# Substitutions in a minibinder against a Phytohabitans polyketide cyclase

The surface covered by the binder is a cluster of largely hydrophobic loops and an adjoining helix on a polyketide cyclase from Phytohabitans, shown here as what may be a single domain. The binder has 94 residues and initially meets this surface mainly through its first two helices.

Target sequence: MFGIPAAVPGNRARTGYDTGMEISDRYGFHAPSEVVFNNLTDPDRVYRWLPFGVRMQWRGPDRVRFVSPIGSTECQVDRVVEEKRMTVRTLKPPYVEGTARVEDDPAGGSRVHVAVNAEGVNLDPENVRTVLDETMHHLCGDVDDNFNTS

Starting binder: DELNINNLSEEQLERAFAWMVEQYDSPMGGLPRDIINGAARQNIDRAERVFERFERRYRREATSRDQLDRLDRVAREHRAFLVRAREEQRRAQQ

Here is the predicted structure of the unmutated complex.
Amino acid sequence: MFGIPAAVPGNRARTGYDTGMEISDRYGFHAPSEVVFNNLTDPDRVYRWLPFGVRMQWRGPDRVRFVSPIGSTECQVDRVVEEKRMTVRTLKPPYVEGTARVEDDPAGGSRVHVAVNAEGVNLDPENVRTVLDETMHHLCGDVDDNFNTS
Amino acid sequence: DELNINNLSEEQLERAFAWMVEQYDSPMGGLPRDIINGAARQNIDRAERVFERFERRYRREATSRDQLDRLDRVAREHRAFLVRAREEQRRAQQ
């Protein structure tokens, strides 16, 4: 089931460039949804699929800091285990929200639905999609290793 | 820590520019570029001055042709971006 986005009112004054962005996509996995969700949310595994140059620091069970050469940002992490859904959102501007929801695929395996919403950043959607594709590719490799070797 | 070029030290800016150069050929390289160029809009003159200093230092310290080639491509693209950003700001002020 969908995330209800943090709605942005439609009446904002424009400043000469468009800084809003929404992306959604789906990614197929061979493992059952519980396995995929456990890997997606495992704090000991997430380092493996972060983009190069980005590190993370857990600040608590639902708080994470991402560190890069240009600084850091703290994010709130919300998990709804029953729905196999996880949301990560920045606590300060620029506001970015990423949601992942995992479901079983009737044909076998599972699917991860990803949505990213951003305000106040000048990001090319194609570049964000490439990051998502690379991240999900790495996650797929980790999931296959765990599922096939246990 | 908000992405504001005025809040970054000149040392942090130079590290950011180095990150942009080092990731140029990466499939994910567009993301550092977007973030850094977006921040540069907030103070174009500062970004230009620090990038010129970074470029001279990086060129002096480079140990491979690949590093120099990436630097040259990034410098061309970053400067082109700053030209466009200045023009956009000029038009918005009319």
């Amino acid at each position: 089931m969908f995330g209800i986005p943090a709605a942005v009112p439609g009446n904002r004054a424009r400043t000469g460039y468009d800084t809003g962005m929404e992306i959604s996509d789906r990614y197929g996995f061979h493992a059952p949804s519980e396995v995929v969700f456990n890997n997606l949310t495992d704090p000991d595994r997430v380092y493996r699929w972060l983009p190069f140059g980005v590190r993370m620091q857990w600040r608590g069970p639902d708080r994470v800091r991402f560190v890069s050469p240009i600084g850091s940002t703290e994010c709130q992490v919300d998990r709804v285990v029953e729905e196999k859904r996880m949301t990560v959102r920045t606590l300060k501007p620029p506001y970015v929200e990423g949601t992942a929801r995992v479901e079983d695929d009737p044909a076998g395996g599972s699917r991860v639905h990803v949505a990213v919403n951003a305000e106040g950043v000048n990001l090319d959607p194609e570049n964000v999609r490439t990051v998502l594709d690379e991240t999900m590719h790495h996650l797929c490799g980790d999931v296959d290793d765990n599922f096939n070797t246990s | 820590d908000e992405l504001n070029i005025n809040n970054l030290s000149e040392e942090q800016l130079e590290r950011a520019f180095a990150w942009m150069v080092e990731q140029y050929d990466s499939p994910m390289g567009g993301l550092p570029r977007d973030i850094i160029n977006g921040a540069a809009r907030q103070n174009i003159d500062r970004a230009e001055r620090v990038f010129e200093r970074f470029e001279r230092r990086y060129r002096r310290e480079a140990t491979s042709r690949d590093q120099l080639d990436r630097l040259d491509r990034v410098a061309r693209e970053h400067r082109a971006f700053l030209v466009r950003a200045r023009e956009e700001q000029r038009r918005a002020q009319q």

All structures and effects come from comparing computed models of the complex, and none is measured. Each step alters the incumbent, the best binder so far, and is judged against it.

## The interface helices

Step 1 combines Glu10 to Asp with Trp19 to Phe, both in helix 1. Glu10 has no stable target contact, while Trp19 rests on target Pro69 and Ile70. The pair outperforms the starting binder in silico by a wide margin and becomes the incumbent. Asp10 stays clear of the target. Phe19 keeps the old contacts and adds target Phe52, which binder Met28 and Pro32 now also reach. Shedding the bulky indole may let the helices settle, although neither substitution is tested alone.

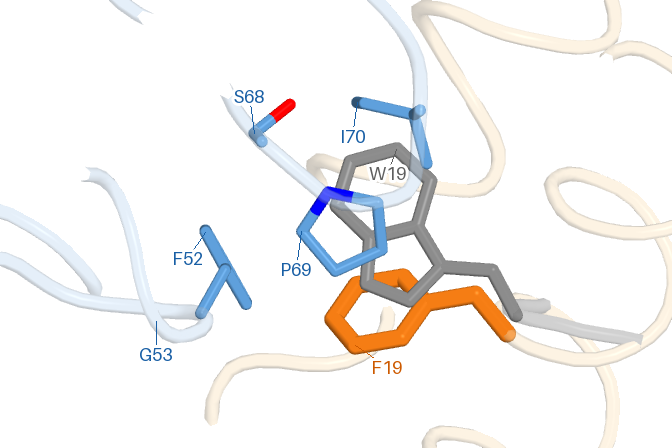
Trp19 to Phe near target Phe52, Pro69 and Ile70, with the old side chain gray, the new one orange and target residues blue. Throughout, dashed lines are the polar contacts of just the one model drawn; only those that persist from model to model count as bonds in the text.

Step 2 changes Pro32 to Ile in helix 2, where the proline lies against target Phe52. Predicted affinity increases greatly, and the substitution is carried forward. Ile32 only grazes target Ile70, but the binder repositions: its Asp1 hydrogen-bonds through the backbone to target Ser72, and its Glu2 forms a salt bridge with target Lys92. The benefit is probably indirect, with removal of a helical proline allowing a placement that engages the N-terminus.

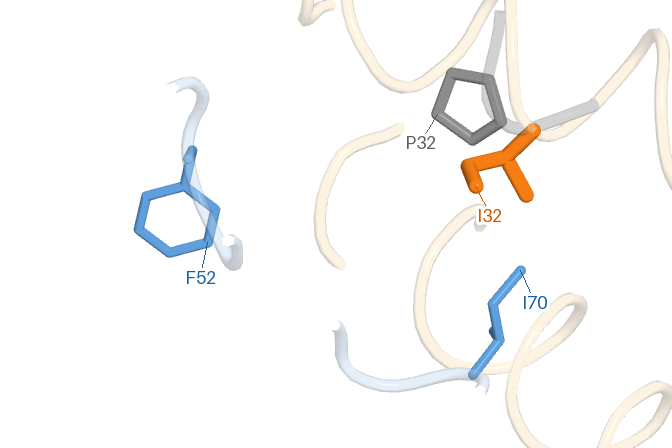
Pro32 to Ile, with target Phe52 and Ile70.

## The N-terminal loop and the periphery

Step 3 pairs Glu2 to Val with Asp34 to Gln. Glu2 pairs with target Lys92, and Asp34, in helix 2, hydrogen-bonds to target Asn127 and the backbone of target Asp124. This variant underperforms badly in silico. Gln34 preserves those hydrogen bonds, but Val2 finds no lasting partner, and the binder moves, breaking the bonds from its Asp1 to target Ser72. Loss of the salt bridge is a plausible cause, though Gln34 may contribute.

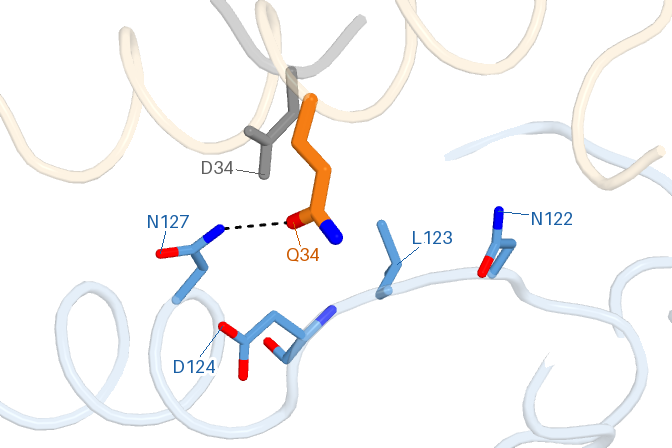
Asp34 to Gln, with target Asn122, Leu123, Asp124 and Asn127.

Step 4 substitutes Gly38 to Asn at a helix 2 position without a regular target partner. Predicted binding is essentially unchanged, so the incumbent stands. The new amide just brushes target Asn122, apparently too lightly to matter.

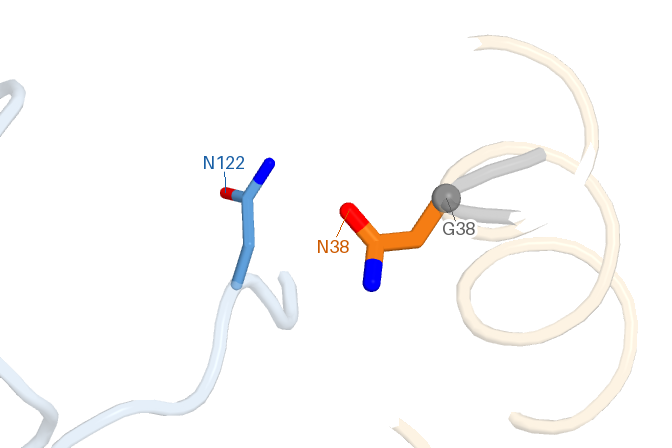
Gly38 to Asn, beside target Asn122.

In step 5, Ile5 to Pro alters a loop residue that contacts target Val121 and Leu123. The variant performs on a par with the incumbent in silico and is not kept. Pro5 holds on to target Val121 and exchanges Leu123 for Pro94, so one nonpolar contact seems to offset another.

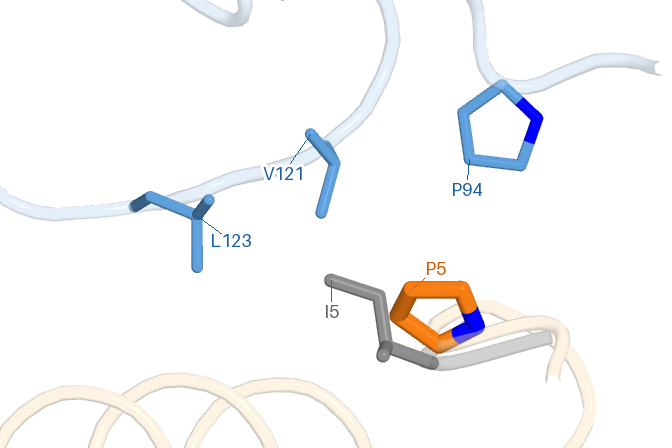
Ile5 to Pro, with target Pro94, Val121 and Leu123.

Step 6 makes the substitution Asp66 to Glu in helix 4, away from the target. It is expected neither to help nor to hurt, and is set aside. Glu66 also touches no target residue, and conserving a remote charge presumably changes little, even though binder Arg15 gains a hydrogen bond to the backbone of target Ile70.

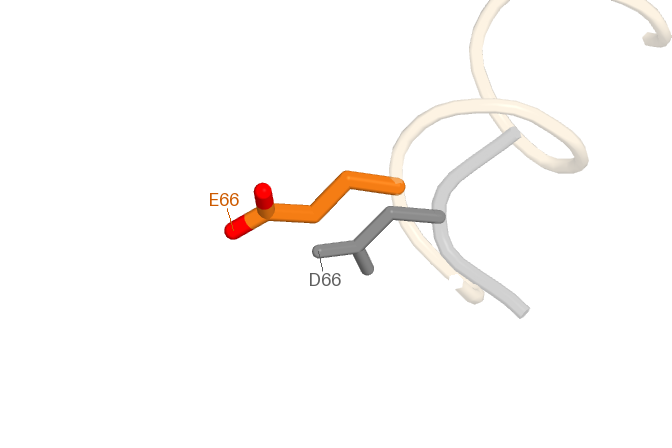
Asp66 to Glu, with no target residue near enough to draw.

Step 7 tests Leu3 to Gln. The leucine lies along target Ile70, Gly71 and Ser72, sharing a backbone hydrogen bond with the serine. Predicted binding is reduced, and the leucine stays. Gln3 retains all these contacts, so the pattern of partners does not explain the decline. A polar amide may simply cover target Ile70 less favorably than a hydrocarbon does.

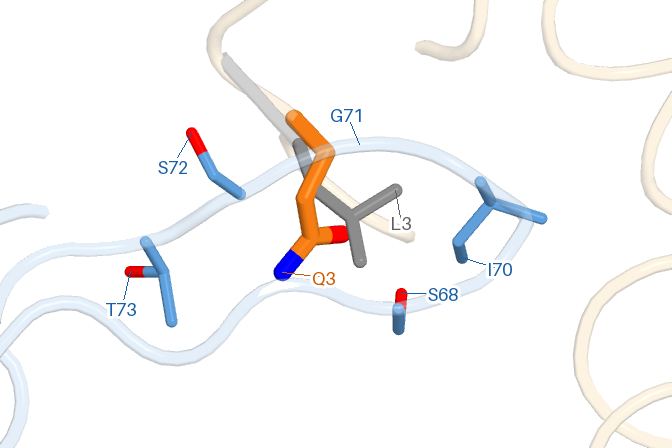
Leu3 to Gln, with target Ile70, Gly71 and Ser72.

Step 8 introduces Glu2 to Pro on its own, at the residue that pairs with target Lys92. Predicted affinity decreases sharply, and the variant is dropped. Pro2 makes only a glancing contact with target Gly120. As in step 3, the binder moves and its Asp1 releases target Ser72. The recurrence suggests that the salt bridge holds the N-terminus in place, though proline also constrains the backbone.

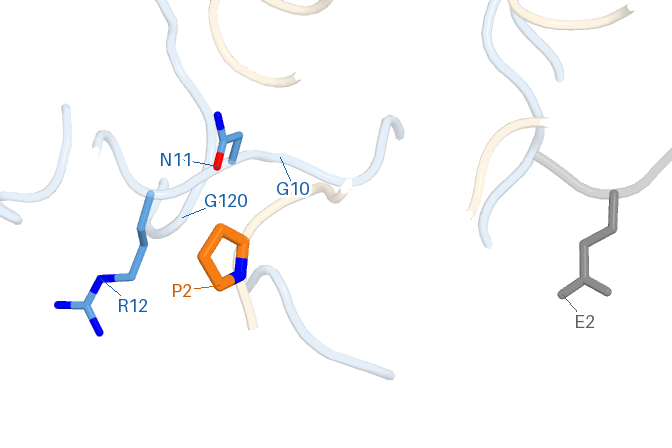
Glu2 to Pro, with the old binder overlaid on the new pose and target Gly10, Asn11, Arg12 and Gly120 drawn.

## Helix 1 and the flanking contacts

Step 9 changes Gln12 to Met, where the glutamine hydrogen-bonds to the backbone of target Ile70. The substitution is expected to hurt and is not retained. Met12 scarcely reaches that isoleucine, and binder Asn6 loses its hydrogen bond to the backbone of target Gly120. The likely problem is that methionine cannot replace the amide as a polar partner for the target's main chain.

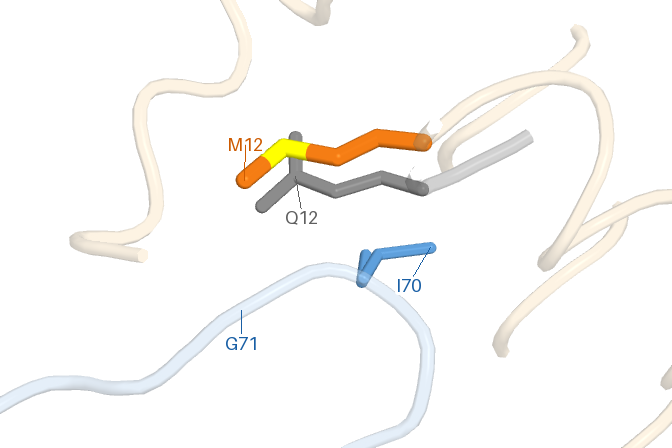
Gln12 to Met, with target Ile70 and Gly71.

Step 10 tries Met20 to Tyr at a helix 1 position lacking any persistent target contact. Predicted binding is improved, making this the incumbent. Tyr20 does not engage the target either, but binder Ala16 and Phe19 return to target Ile70, and binder Arg15 hydrogen-bonds to its backbone. Phe19 meanwhile leaves target Phe52. The ring may act within the binder, adjusting how helix 1 is presented.

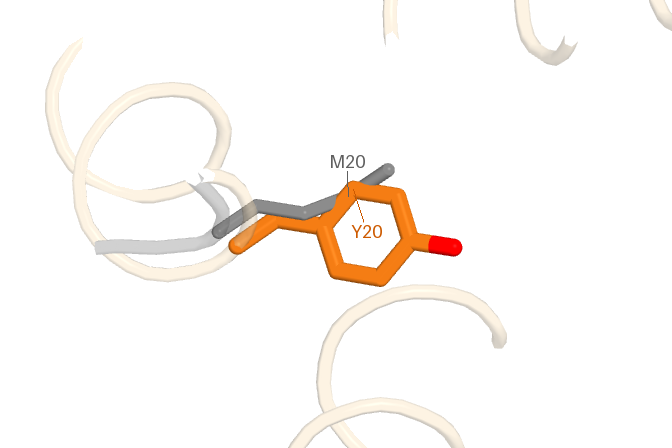
Met20 to Tyr, with no target residue within drawing range.

In step 11, Phe19 to Tyr adds a hydroxyl to the ring that sits against target Gly53, Pro69 and Ile70. Predicted affinity holds about level, and Phe19 remains. Tyr19 keeps target Pro69 and Ile70 and hydrogen-bonds to the backbone of target Phe52. That bond may only repay the cost of taking the hydroxyl out of water.

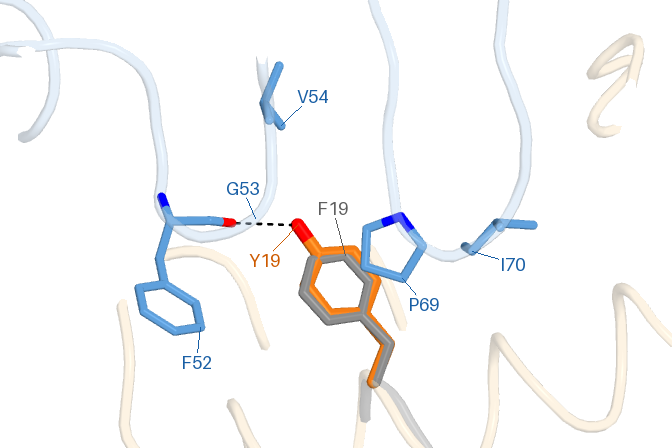
Phe19 to Tyr, with target Phe52, Gly53, Pro69 and Ile70.

Step 12 combines Ser26 to Gly, in the loop after helix 1, with Gly38 to Asn. Neither original residue has a consistent target contact. The pair matches the incumbent in silico and is not adopted. Gly26 remains free of the target, while Asn38 now leans on target Asn122. As in step 4, this peripheral contact appears to add little.

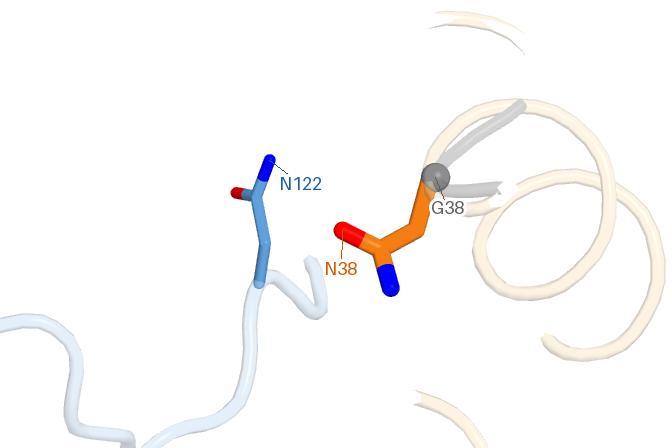
Gly38 to Asn in the double variant, beside target Asn122.

Step 13, Phe19 to Ala, removes the ring from target Gly53, Pro69 and Ile70. Predicted binding is again about the same, and the incumbent is kept. Ala19 only skims target Pro69, while binder Pro27 and Leu31 extend their contacts along the target helix, perhaps in compensation. A ring here is evidently dispensable, so any contribution of this position in step 1 more likely came from removing tryptophan.

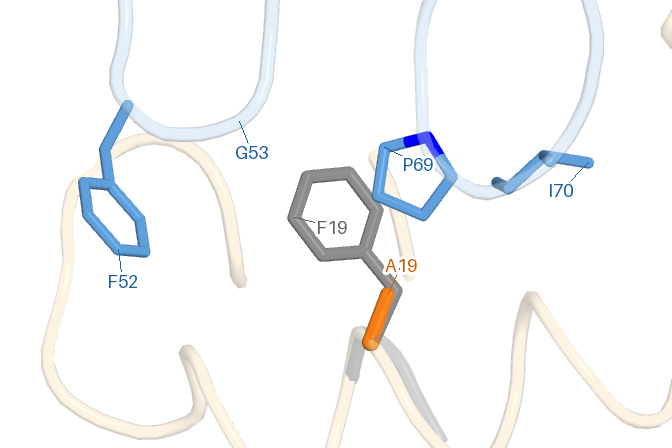
Phe19 to Ala, with target Phe52, Gly53, Pro69 and Ile70.

Step 14 joins Arg15 to Thr with Leu31 to Gln. Arg15 hydrogen-bonds to the backbone of target Pro69 and Ile70, and Leu31, in helix 2, covers target Leu123 and Val131. The combination underperforms in silico and is discarded. Thr15 touches target Ile70 without hydrogen bonding, while Gln31 turns to target Pro5 and bonds to the backbone of target Val128. Either the lost arginine bonds or the lost hydrophobic cover could be responsible.

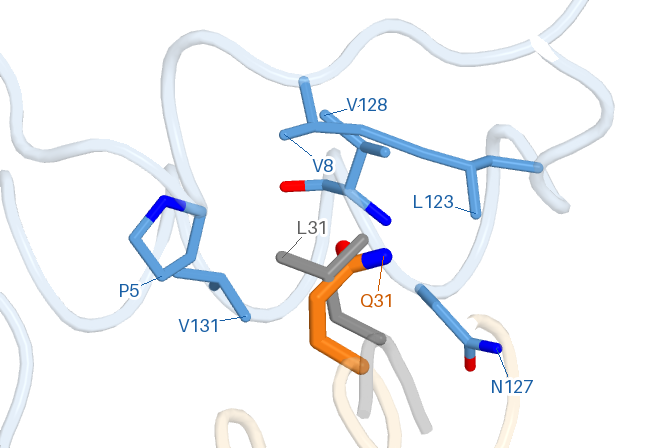
Leu31 to Gln, with target Pro5, Leu123, Val128 and Val131.

Step 15 makes the substitution Glu2 to Asp, shortening the partner of target Lys92. Predicted affinity shows no appreciable change, and Glu2 is retained. Asp2 still forms the salt bridge. Set beside valine and proline, this suggests that charge matters more here than length.

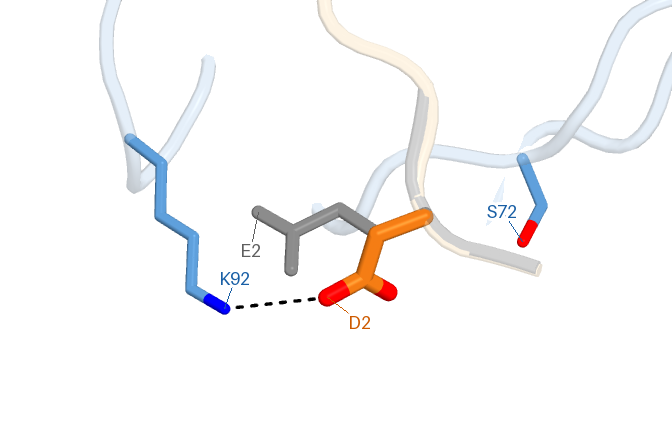
Glu2 to Asp, with target Ser72 and Lys92.

## The assembled interface

The best design is that of step 10, carrying Glu10 to Asp, Trp19 to Phe, Pro32 to Ile and Met20 to Tyr. It far outperforms the starting binder in silico, and its interface is predicted with confidence.

Final binder: DELNINNLSDEQLERAFAFYVEQYDSPMGGLIRDIINGAARQNIDRAERVFERFERRYRREATSRDQLDRLDRVAREHRAFLVRAREEQRRAQQ

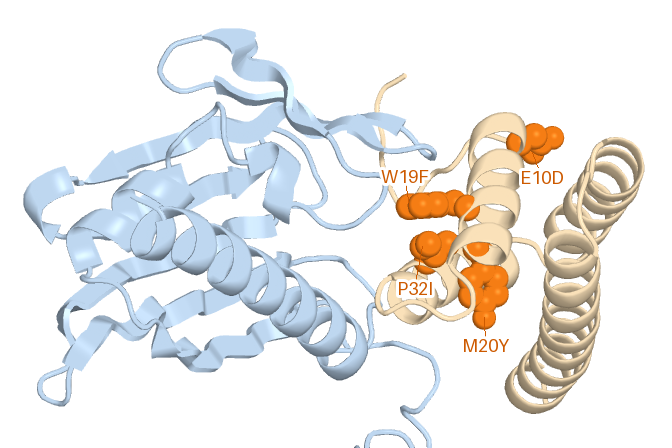
The final complex, with the target pale blue, the binder pale orange and side chains that differ from the start as orange spheres.

The predictions favor an N-terminus laid against target Ser72, with an acidic residue at binder position 2 facing target Lys92 and a hydrophobic one at position 3 covering target Ile70. The backbone of that isoleucine's loop suits hydrogen-bond donors, namely binder Gln12 and probably Arg15. On helix 2, the models support keeping Leu31 over target Leu123 and Val131, and Asp34 beside target Asn127, although both are tested only in combination.

Positions with little direct contact also count: the predictions prefer isoleucine to proline at binder position 32 and tyrosine to methionine at 20. Position 19 accepts phenylalanine, tyrosine or alanine, and positions 5, 26, 38 and 66 tolerate the substitutions tried. They argue against losing the charge at position 2, a polar amide at 3, a nonpolar side chain at 12, proline at 32 and, less certainly, tryptophan at 19.